# Nanobody variants against a MerR family transcriptional regulator

Target, a MerR family transcriptional regulator from Gammaproteobacteria: MRTSELAQQAQVSPETVRYYTRSGLLVASRNTSNGYREYGYQALTRLRFIRKARQIGFSLKEITEILEYENQANSPCYRVKELLSLKIPETQQQIAELQRHLVSMQNTLQSWSNQAESTPDGHSICRLIEQWSEPDAQEED

Starting nanobody, numbered sequentially along the chain: EVQLVESGGGLVQAGESLRLSCAASGSTIDDADMGWYRQPPGKQREGVAAINFLDNLMYAESVKGRFAISKANAKNTVYLQMNSLRPEDTAVYYCKVETEDGDYWGQGTQVTVSS

A model of the two together, with the target as the first chain:
């Protein structure tokens, strides 16, 4: 398979195939007559695995680690479960932070609804932002 | 889409040091391969240093031991520490970020090393 055919079958962009090949996640041979990359069925299987693991939320670094267990004829499923179990609380923390930011933005916008527009005076860009104060300016650890 | 802004270039004397920064926006650099390229006056753009998403480092032979690439994922930034600068290091320095969605280039920052 050439790059574009592999990309189509795996439902990724050709740029993704090139990137994973350059980065060592996919193995290709070069056709000596035209210089194009050629991929076997194992590359398709590996690319489909990478795509699914990315959809679950694994980074490429984590996926590389998982694939190294497979190369060693070990079961990677324990490591996959362990990595995901660590990511879940990290993701929950990120959701909580985003929710706090959303509430802060809503309150800020509402507080601005009562303020008149200011005329620029050469010392100010926008008084809404310049007069803004962060709620609970410093949280303790 | 990733946008890249280089900074830290300038005019320095031979033997001095500079630190270049490349700040990325629009995506994180955690899964990206990153590099610095340079284009000397009247010459083709050449690779200088690279760091892939596994943190493997590569350097051009002409800069080994003098330059160091690093990244700070929390700041979404890649750095090039340039020590013991020489007049032949004079070039426009470009940051490149390679992602699964495409390759992105900064606009470049001028580095001039006087003797």

All structures and binding effects described here were computed, not measured.

## p.Asp33Asn/p.Phe53Tyr/p.Glu98Pro

In the p.Asp33Asn/p.Phe53Tyr/p.Glu98Pro variant, predicted recognition of the target was far poorer than in the parent sequence, here the starting nanobody. In the parent, Asp33 of CDR1 hydrogen-bonded to target Tyr19 and Ser23, Phe53 of CDR2 lay against target Ser23, Leu25, Leu60 and Lys61, and Glu98 of CDR3 formed a salt bridge with target Arg22. The variant had no reliable docking position. Proline cannot form that bridge and restricts the backbone, but its effect could not be separated from the others.

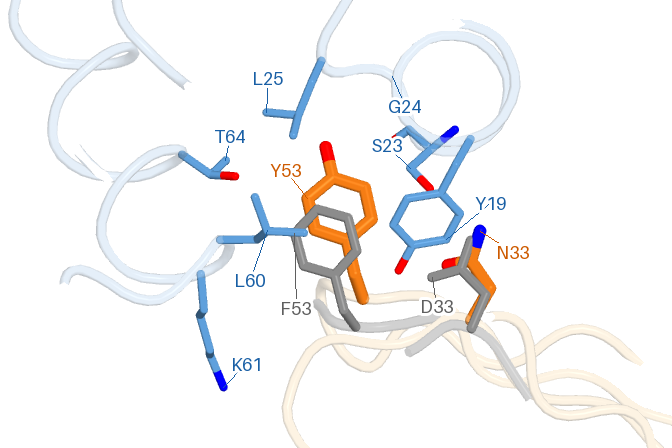
The p.Phe53Tyr and p.Asp33Asn sites, superposed on the parent pose near target Tyr19, Ser23 and Leu60, with old side chains gray, new ones orange and target residues blue. Only one of the repeated predictions is pictured each time, with dashes for its possible hydrogen bonds; some don't hold up in repeat predictions, and the text doesn't count them.

## p.Thr99Val/p.Asp101Arg/p.Asp103Val

The substitutions p.Thr99Val/p.Asp101Arg/p.Asp103Val yielded a binder expected to grip the target less firmly than the parent sequence. The three original CDR3 residues only grazed target Tyr19, Glu15 and Arg22, respectively, yet the variant's placement became uncertain. Removing two acids and adding an arginine may have made the loop a poorer partner for the target's nearby arginines.

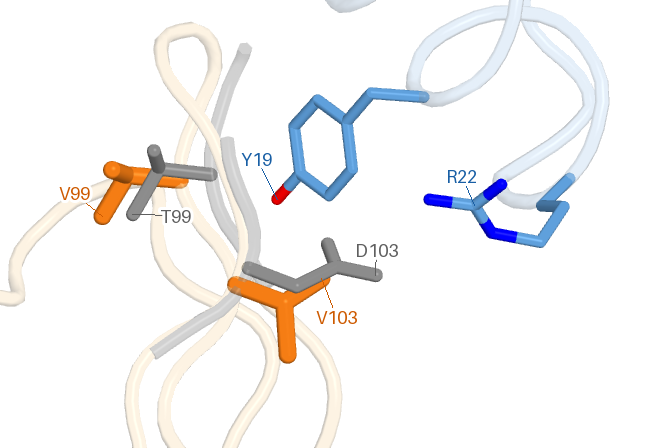
The p.Thr99Val and p.Asp103Val sites with target Tyr19 and Arg22.

## p.Ala32Gln

From what the model said, p.Ala32Gln likely diminished binding by a wide margin. Binder Ala32 had made only marginal contact with target Tyr19, and with glutamine no dependable complex emerged. Because both of its CDR1 neighbors hydrogen-bonded to that tyrosine, a longer side chain may have crowded the loop out of position.

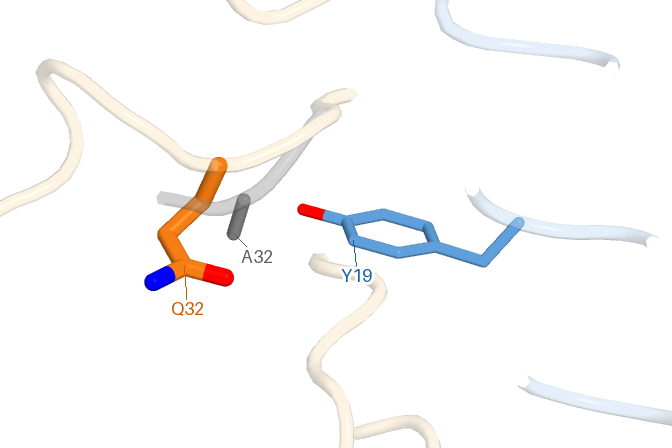
The p.Ala32Gln site beside target Tyr19.

## p.Asp31Arg/p.Glu98Tyr/p.Gly102Arg

With p.Asp31Arg/p.Glu98Tyr/p.Gly102Arg, the computed affinity for the target fell sharply. Binder Asp31 had paired with target Arg54 and hydrogen-bonded to the backbone of target Leu60, while binder Gly102 merely brushed target Glu15. The variant could not be placed with confidence. It gave up the acidic partners of both target Arg54 and Arg22 and added two positive charges, so repulsion was a plausible cause.

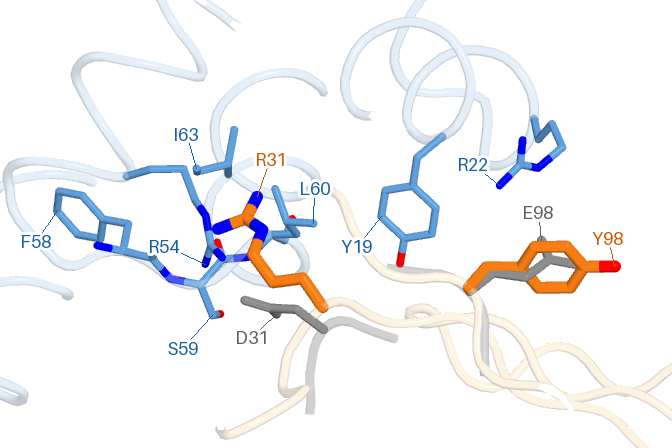
The p.Asp31Arg and p.Glu98Tyr sites, superposed on the parent pose near target Arg22, Arg54 and Leu60.

## p.Glu98His

According to the prediction, p.Glu98His made the binder worse at holding the target. Histidine, usually uncharged, could not reproduce the glutamate's salt bridge to target Arg22, and the bound arrangement was left unresolved. As a lone substitution, this suggested that the charge pair mattered in its own right.

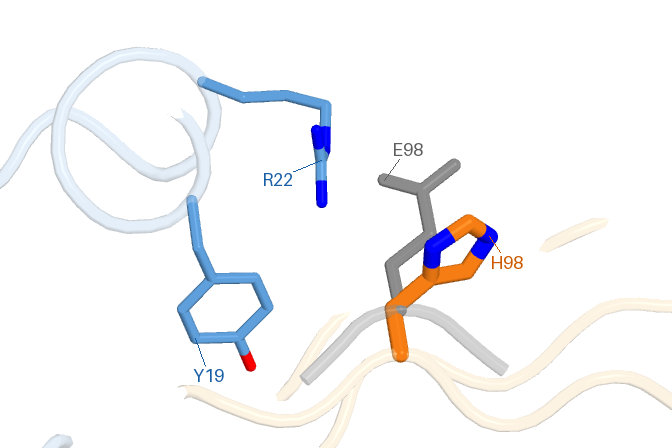
The p.Glu98His site with target Tyr19 and Arg22.

## p.Asp33Glu/p.Phe53Ile/p.Asp55Glu

The verdict on p.Asp33Glu/p.Phe53Ile/p.Asp55Glu was a probable large impairment, with no trustworthy pose. Both acids kept their charge but grew by one carbon, which may have misaligned the hydrogen bonds from binder position 33 and the salt bridge from binder Asp55 to target Lys61. Isoleucine also lacked the flat ring that had rested on target Leu25 and Leu60. Any of the three could have been responsible.

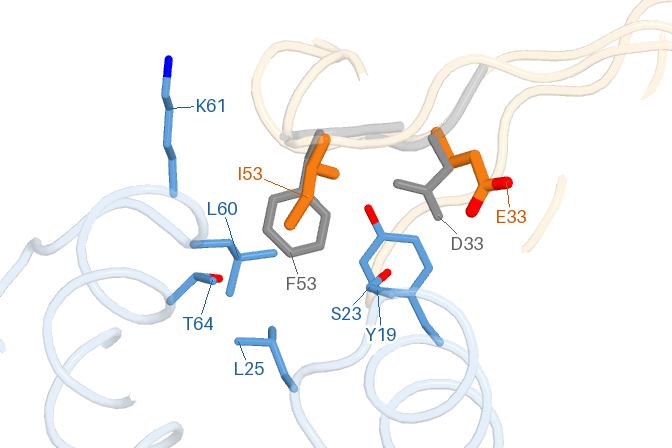
The p.Phe53Ile and p.Asp33Glu sites with target Tyr19, Ser23, Leu25 and Leu60.

## p.Asp31Asn/p.Asp101Gly

In the p.Asp31Asn/p.Asp101Gly variant, predicted recognition of the target was improved over the parent sequence. Binder Asn31 lost the salt bridge to target Arg54 but kept the hydrogen bonds to target Tyr19 and the Leu60 backbone, along with packing on Ser59 and Leu60. An amide of nearly the same shape apparently sufficed there. Binder Gly101 made no lasting contact, whereas the aspartate had sat at the edge of target Glu15, so a mild repulsion may have been relieved.

Elsewhere, binder Phe53 gained packing on target Tyr19, and binder Glu100 traded packing on target Thr16 for Leu60. Neither substitution was tested alone, and both were carried forward in the new parent sequence.

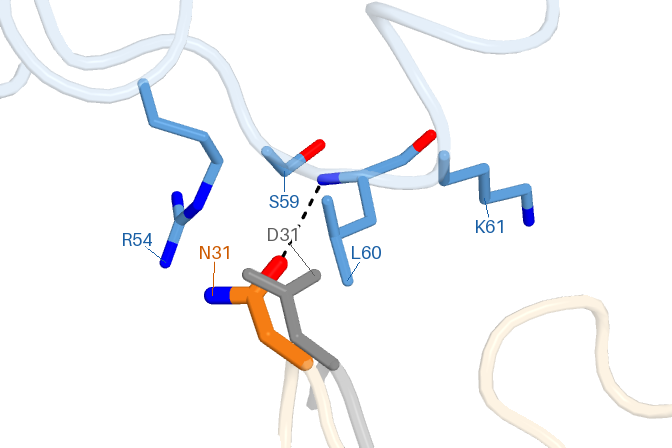
The p.Asp31Asn site with target Arg54, Ser59, Leu60 and Lys61.

## p.Asp55Gln/p.Glu98Leu

The pair p.Asp55Gln/p.Glu98Leu yielded a binder predicted to grip the target far less firmly than the parent sequence. Two neutral side chains replaced the acids that had paired with target Lys61 and Arg22, and no convincing complex remained. Leucine might in principle have preserved the packing of binder Glu98 on target Tyr19, but it offered nothing to an arginine.

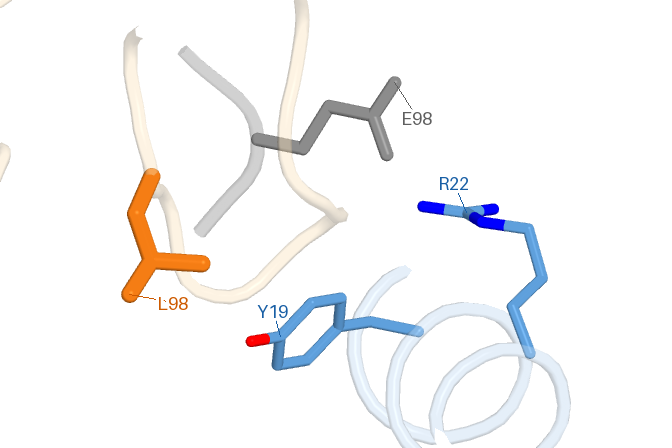
The p.Glu98Leu site with target Tyr19 and Arg22.

## p.Asp33Lys in the Phe53 background

From what the model said, p.Asp33Lys likely weakened binding severely. Binder Asp33 had hydrogen-bonded to target Tyr19 and packed against it, and the lysine variant found no well-defined position. A long, positive side chain apparently could not substitute for the short acid in this parent sequence, which was retained.

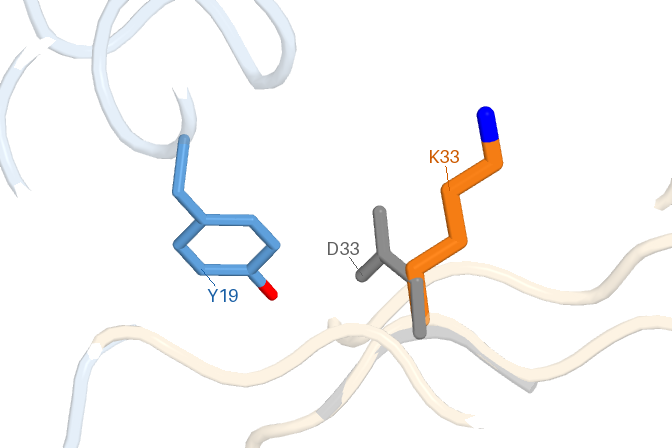
The p.Asp33Lys site, superposed on the parent pose beside target Tyr19.

## p.Phe53Trp/p.Asp55Leu/p.Asp103Phe

With p.Phe53Trp/p.Asp55Leu/p.Asp103Phe, the modelled affinity dropped steeply, and the docking was unreliable. In this parent, binder Asp103 formed a second salt bridge to target Arg22, so the variant lost that pairing as well as the one between binder Asp55 and target Lys61. Tryptophan may also have been too bulky for the space bounded by target Tyr19, Ser23, Leu25, Leu60 and Lys61.

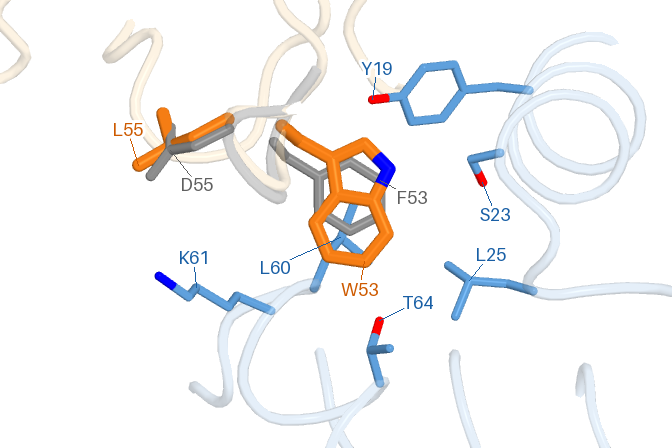
The p.Phe53Trp and p.Asp55Leu sites, superposed on the parent pose near target Leu25, Leu60 and Lys61.

## p.Phe53Tyr/p.Met58Glu/p.Thr99Ser

According to the prediction, p.Phe53Tyr/p.Met58Glu/p.Thr99Ser made the binder better at holding the target. Binder Tyr53 gave up packing on target Tyr19 but stayed against Ser23, Leu25, Leu60 and Lys61, and it added a hydrogen bond to target Thr64. Binder position 58 had no persistent contact before or after, and Ser99 skimmed target Tyr19 as the threonine had.

The new hydroxyl was the most visible explanation, although it was not isolated. Its presence in the first variant suggested that the loss there came from the accompanying substitutions. All three changes entered the parent sequence.

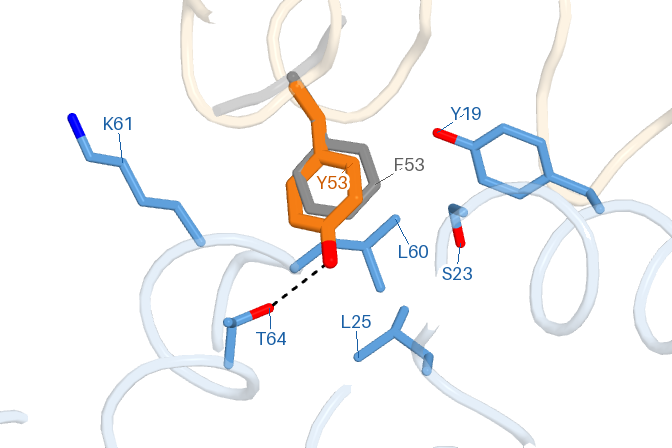
The p.Phe53Tyr site with target Ser23, Leu25, Leu60, Lys61 and Thr64.

## p.Ala32Trp/p.Asp33Met/p.Glu100Trp

For p.Ala32Trp/p.Asp33Met/p.Glu100Trp, the forecast was a major impairment. Binder Glu100 had anchored CDR3 through backbone hydrogen bonds to target Thr16, a hydrogen bond to Tyr20, a salt bridge to Arg54 and packing that extended to Tyr19 and Leu60. Tryptophan removed that carboxylate, while the other two substitutions put larger, nonpolar groups beside target Tyr19. No credible pose survived, plausibly through both crowding and lost polar bonds.

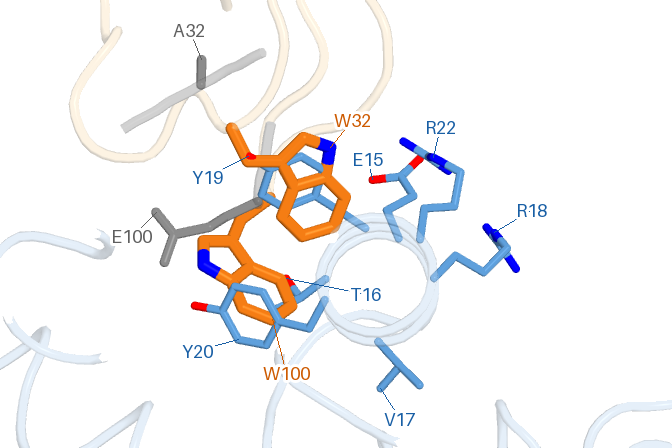
The p.Glu100Trp and p.Ala32Trp sites, superposed on the parent pose near target Thr16, Tyr19 and Tyr20.

## p.Asp33Lys in the Tyr53 background

In this p.Asp33Lys variant, computed recognition of the target was improved over the parent sequence. The aspartate's hydrogen bond and packing on target Tyr19 gave way to a hydrogen bond from the backbone of binder Lys33. Binder Asn31 regained its own backbone bond to that tyrosine but lost packing on target Arg54 and Ser59, and binder Tyr53 moved off target Leu25.

The same substitution had been strongly disfavored before p.Phe53Tyr/p.Met58Glu/p.Thr99Ser, so its effect depended on the background. The contacts did not explain the reversal, since the lysine side chain had no evident partner on the target. Lys33 was kept in the parent sequence.

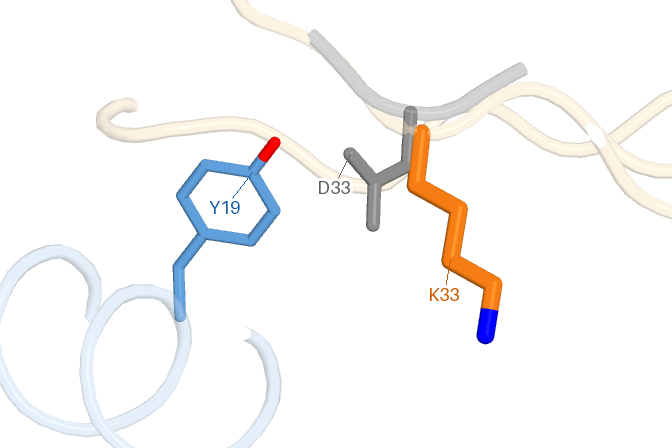
The p.Asp33Lys site beside target Tyr19.

## p.Tyr53Lys/p.Leu54Thr/p.Gly102Val

Combining p.Tyr53Lys/p.Leu54Thr/p.Gly102Val yielded a binder expected to hold the target much less firmly than the parent sequence. Binder Tyr53 and Leu54 had together covered target Leu60, Lys61 and Thr64. The replacements offered less nonpolar surface and put a positive charge near target Lys61, while valine may have stiffened CDR3 near target Glu15. With the pose undetermined, these effects could not be told apart.

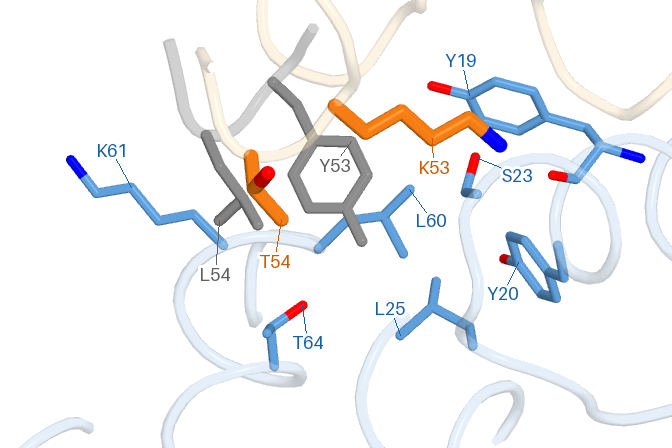
The p.Tyr53Lys and p.Leu54Thr sites, superposed on the parent pose near target Leu60, Lys61 and Thr64.

## p.Glu98Trp

From what the model said, p.Glu98Trp likely reduced binding drastically. The glutamate had packed on target Tyr19 and paired with target Arg22. An indole can stack against either kind of side chain, yet no stable arrangement was identified. As with histidine, a ring seemed a poor exchange for the negative charge, and the extra bulk may have compounded the loss.

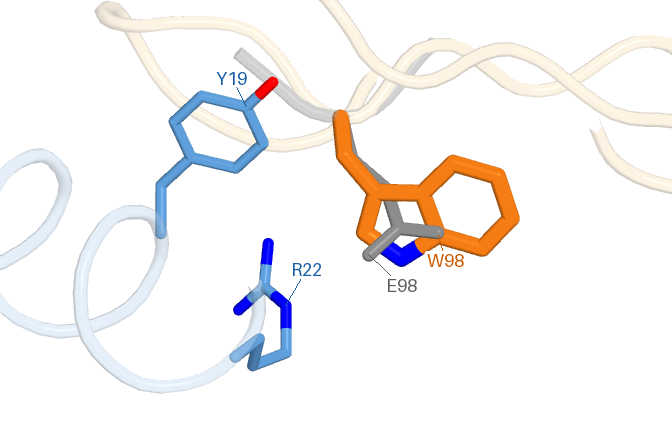
The p.Glu98Trp site, superposed on the parent pose near target Tyr19 and Arg22.

## p.Asn31His/p.Leu54Phe

With p.Asn31His/p.Leu54Phe, the predicted affinity fell a long way, and the binder's position was ill defined. Binder Asn31 had hydrogen-bonded to the backbone of target Leu60, and binder Leu54 had rested on target Lys61 and Thr64. Both substitutions introduced rigid rings at close contacts, so either may have been too large.

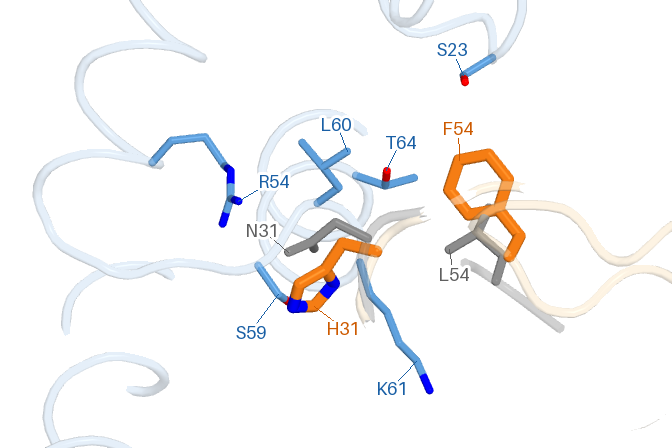
The p.Asn31His and p.Leu54Phe sites, superposed on the parent pose near target Leu60, Lys61 and Thr64.

## p.Lys33Leu/p.Tyr53Phe/p.Leu57Lys

According to the prediction, p.Lys33Leu/p.Tyr53Phe/p.Leu57Lys left the binder worse at holding the target. Binder Leu33 preserved the backbone hydrogen bond to target Tyr19, and position 57 had no sustained contact with either side chain. Binder Phe53 recovered packing on target Ser23 and Leu25 but lost the hydrogen bond to Thr64, and binder Glu100 no longer packed on target Leu60. This was consistent with a useful Tyr53 hydroxyl, without proving it.

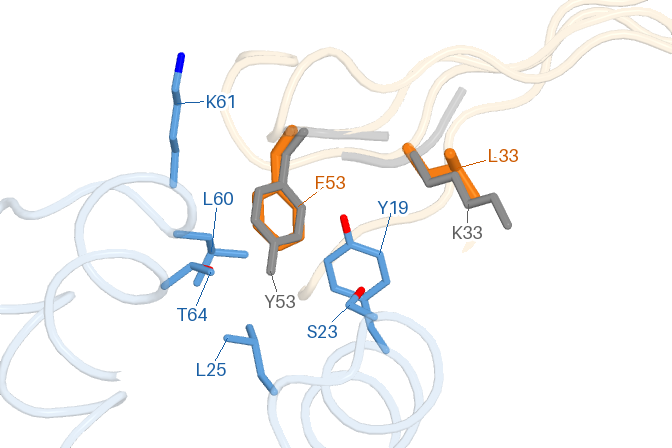
The p.Tyr53Phe and p.Lys33Leu sites with target Tyr19, Ser23, Leu25 and Thr64.

## p.Glu98Phe/p.Ser99Phe/p.Asp103Glu

The outlook for p.Glu98Phe/p.Ser99Phe/p.Asp103Glu was a probable severe impairment, with no secure placement. Of the two binder acids paired with target Arg22, one was removed and the other lengthened. Phenylalanine also added bulk where binder Ser99 had lightly contacted target Glu15 and Tyr19. The result matched the other replacements of Glu98, though all three changes may have contributed.

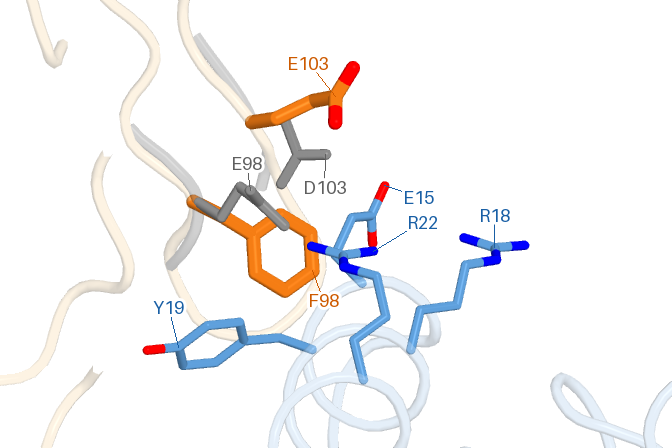
The p.Glu98Phe and p.Asp103Glu sites, superposed on the parent pose near target Tyr19 and Arg22.

## Best design and the target's preferences

The best design carried p.Asp31Asn/p.Asp33Lys/p.Phe53Tyr/p.Met58Glu/p.Thr99Ser/p.Asp101Gly. It was predicted to bind far better than the starting nanobody, with moderate confidence in the modelled interface.

Its sequence was: EVQLVESGGGLVQAGESLRLSCAASGSTIDNAKMGWYRQPPGKQREGVAAINYLDNLEYAESVKGRFAISKANAKNTVYLQMNSLRPEDTAVYYCKVESEGGDYWGQGTQVTVSS

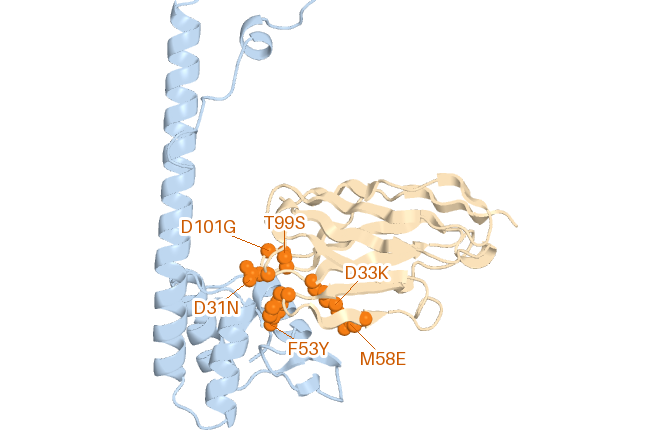
The whole final complex, with the target pale blue, the binder pale orange and side chains that differ from the start as orange spheres.

The predictions favored an acidic CDR3 facing the target's arginines, with binder Glu98 and Asp103 at target Arg22, and binder Glu100 linking target Thr16, Tyr20 and Arg54. The evidence was strongest for Glu98, where every replacement scored worse, including two made alone. Glu100 and Asp103 were changed only alongside other positions.

In CDR1, the predictions favored compact residues, Asn31 and Ala32, with binder positions 31 and 33 presenting their backbones to target Tyr19 and Asn31 also bonding to the backbone of target Leu60. Lysine at binder position 33 helped only in the later background. In CDR2, they favored Tyr53, whose ring covered target Leu60 and Lys61 and whose hydroxyl could reach Thr64, with the aliphatic Leu54 beside it.

The changes to avoid, on these predictions, were removing the acids that met target Arg22, enlarging binder position 32 and, less certainly because they came in combinations, placing bulkier side chains at binder positions 31 and 54, replacing Glu100 or Asp55, or using anything at position 53 other than a six-membered aromatic ring.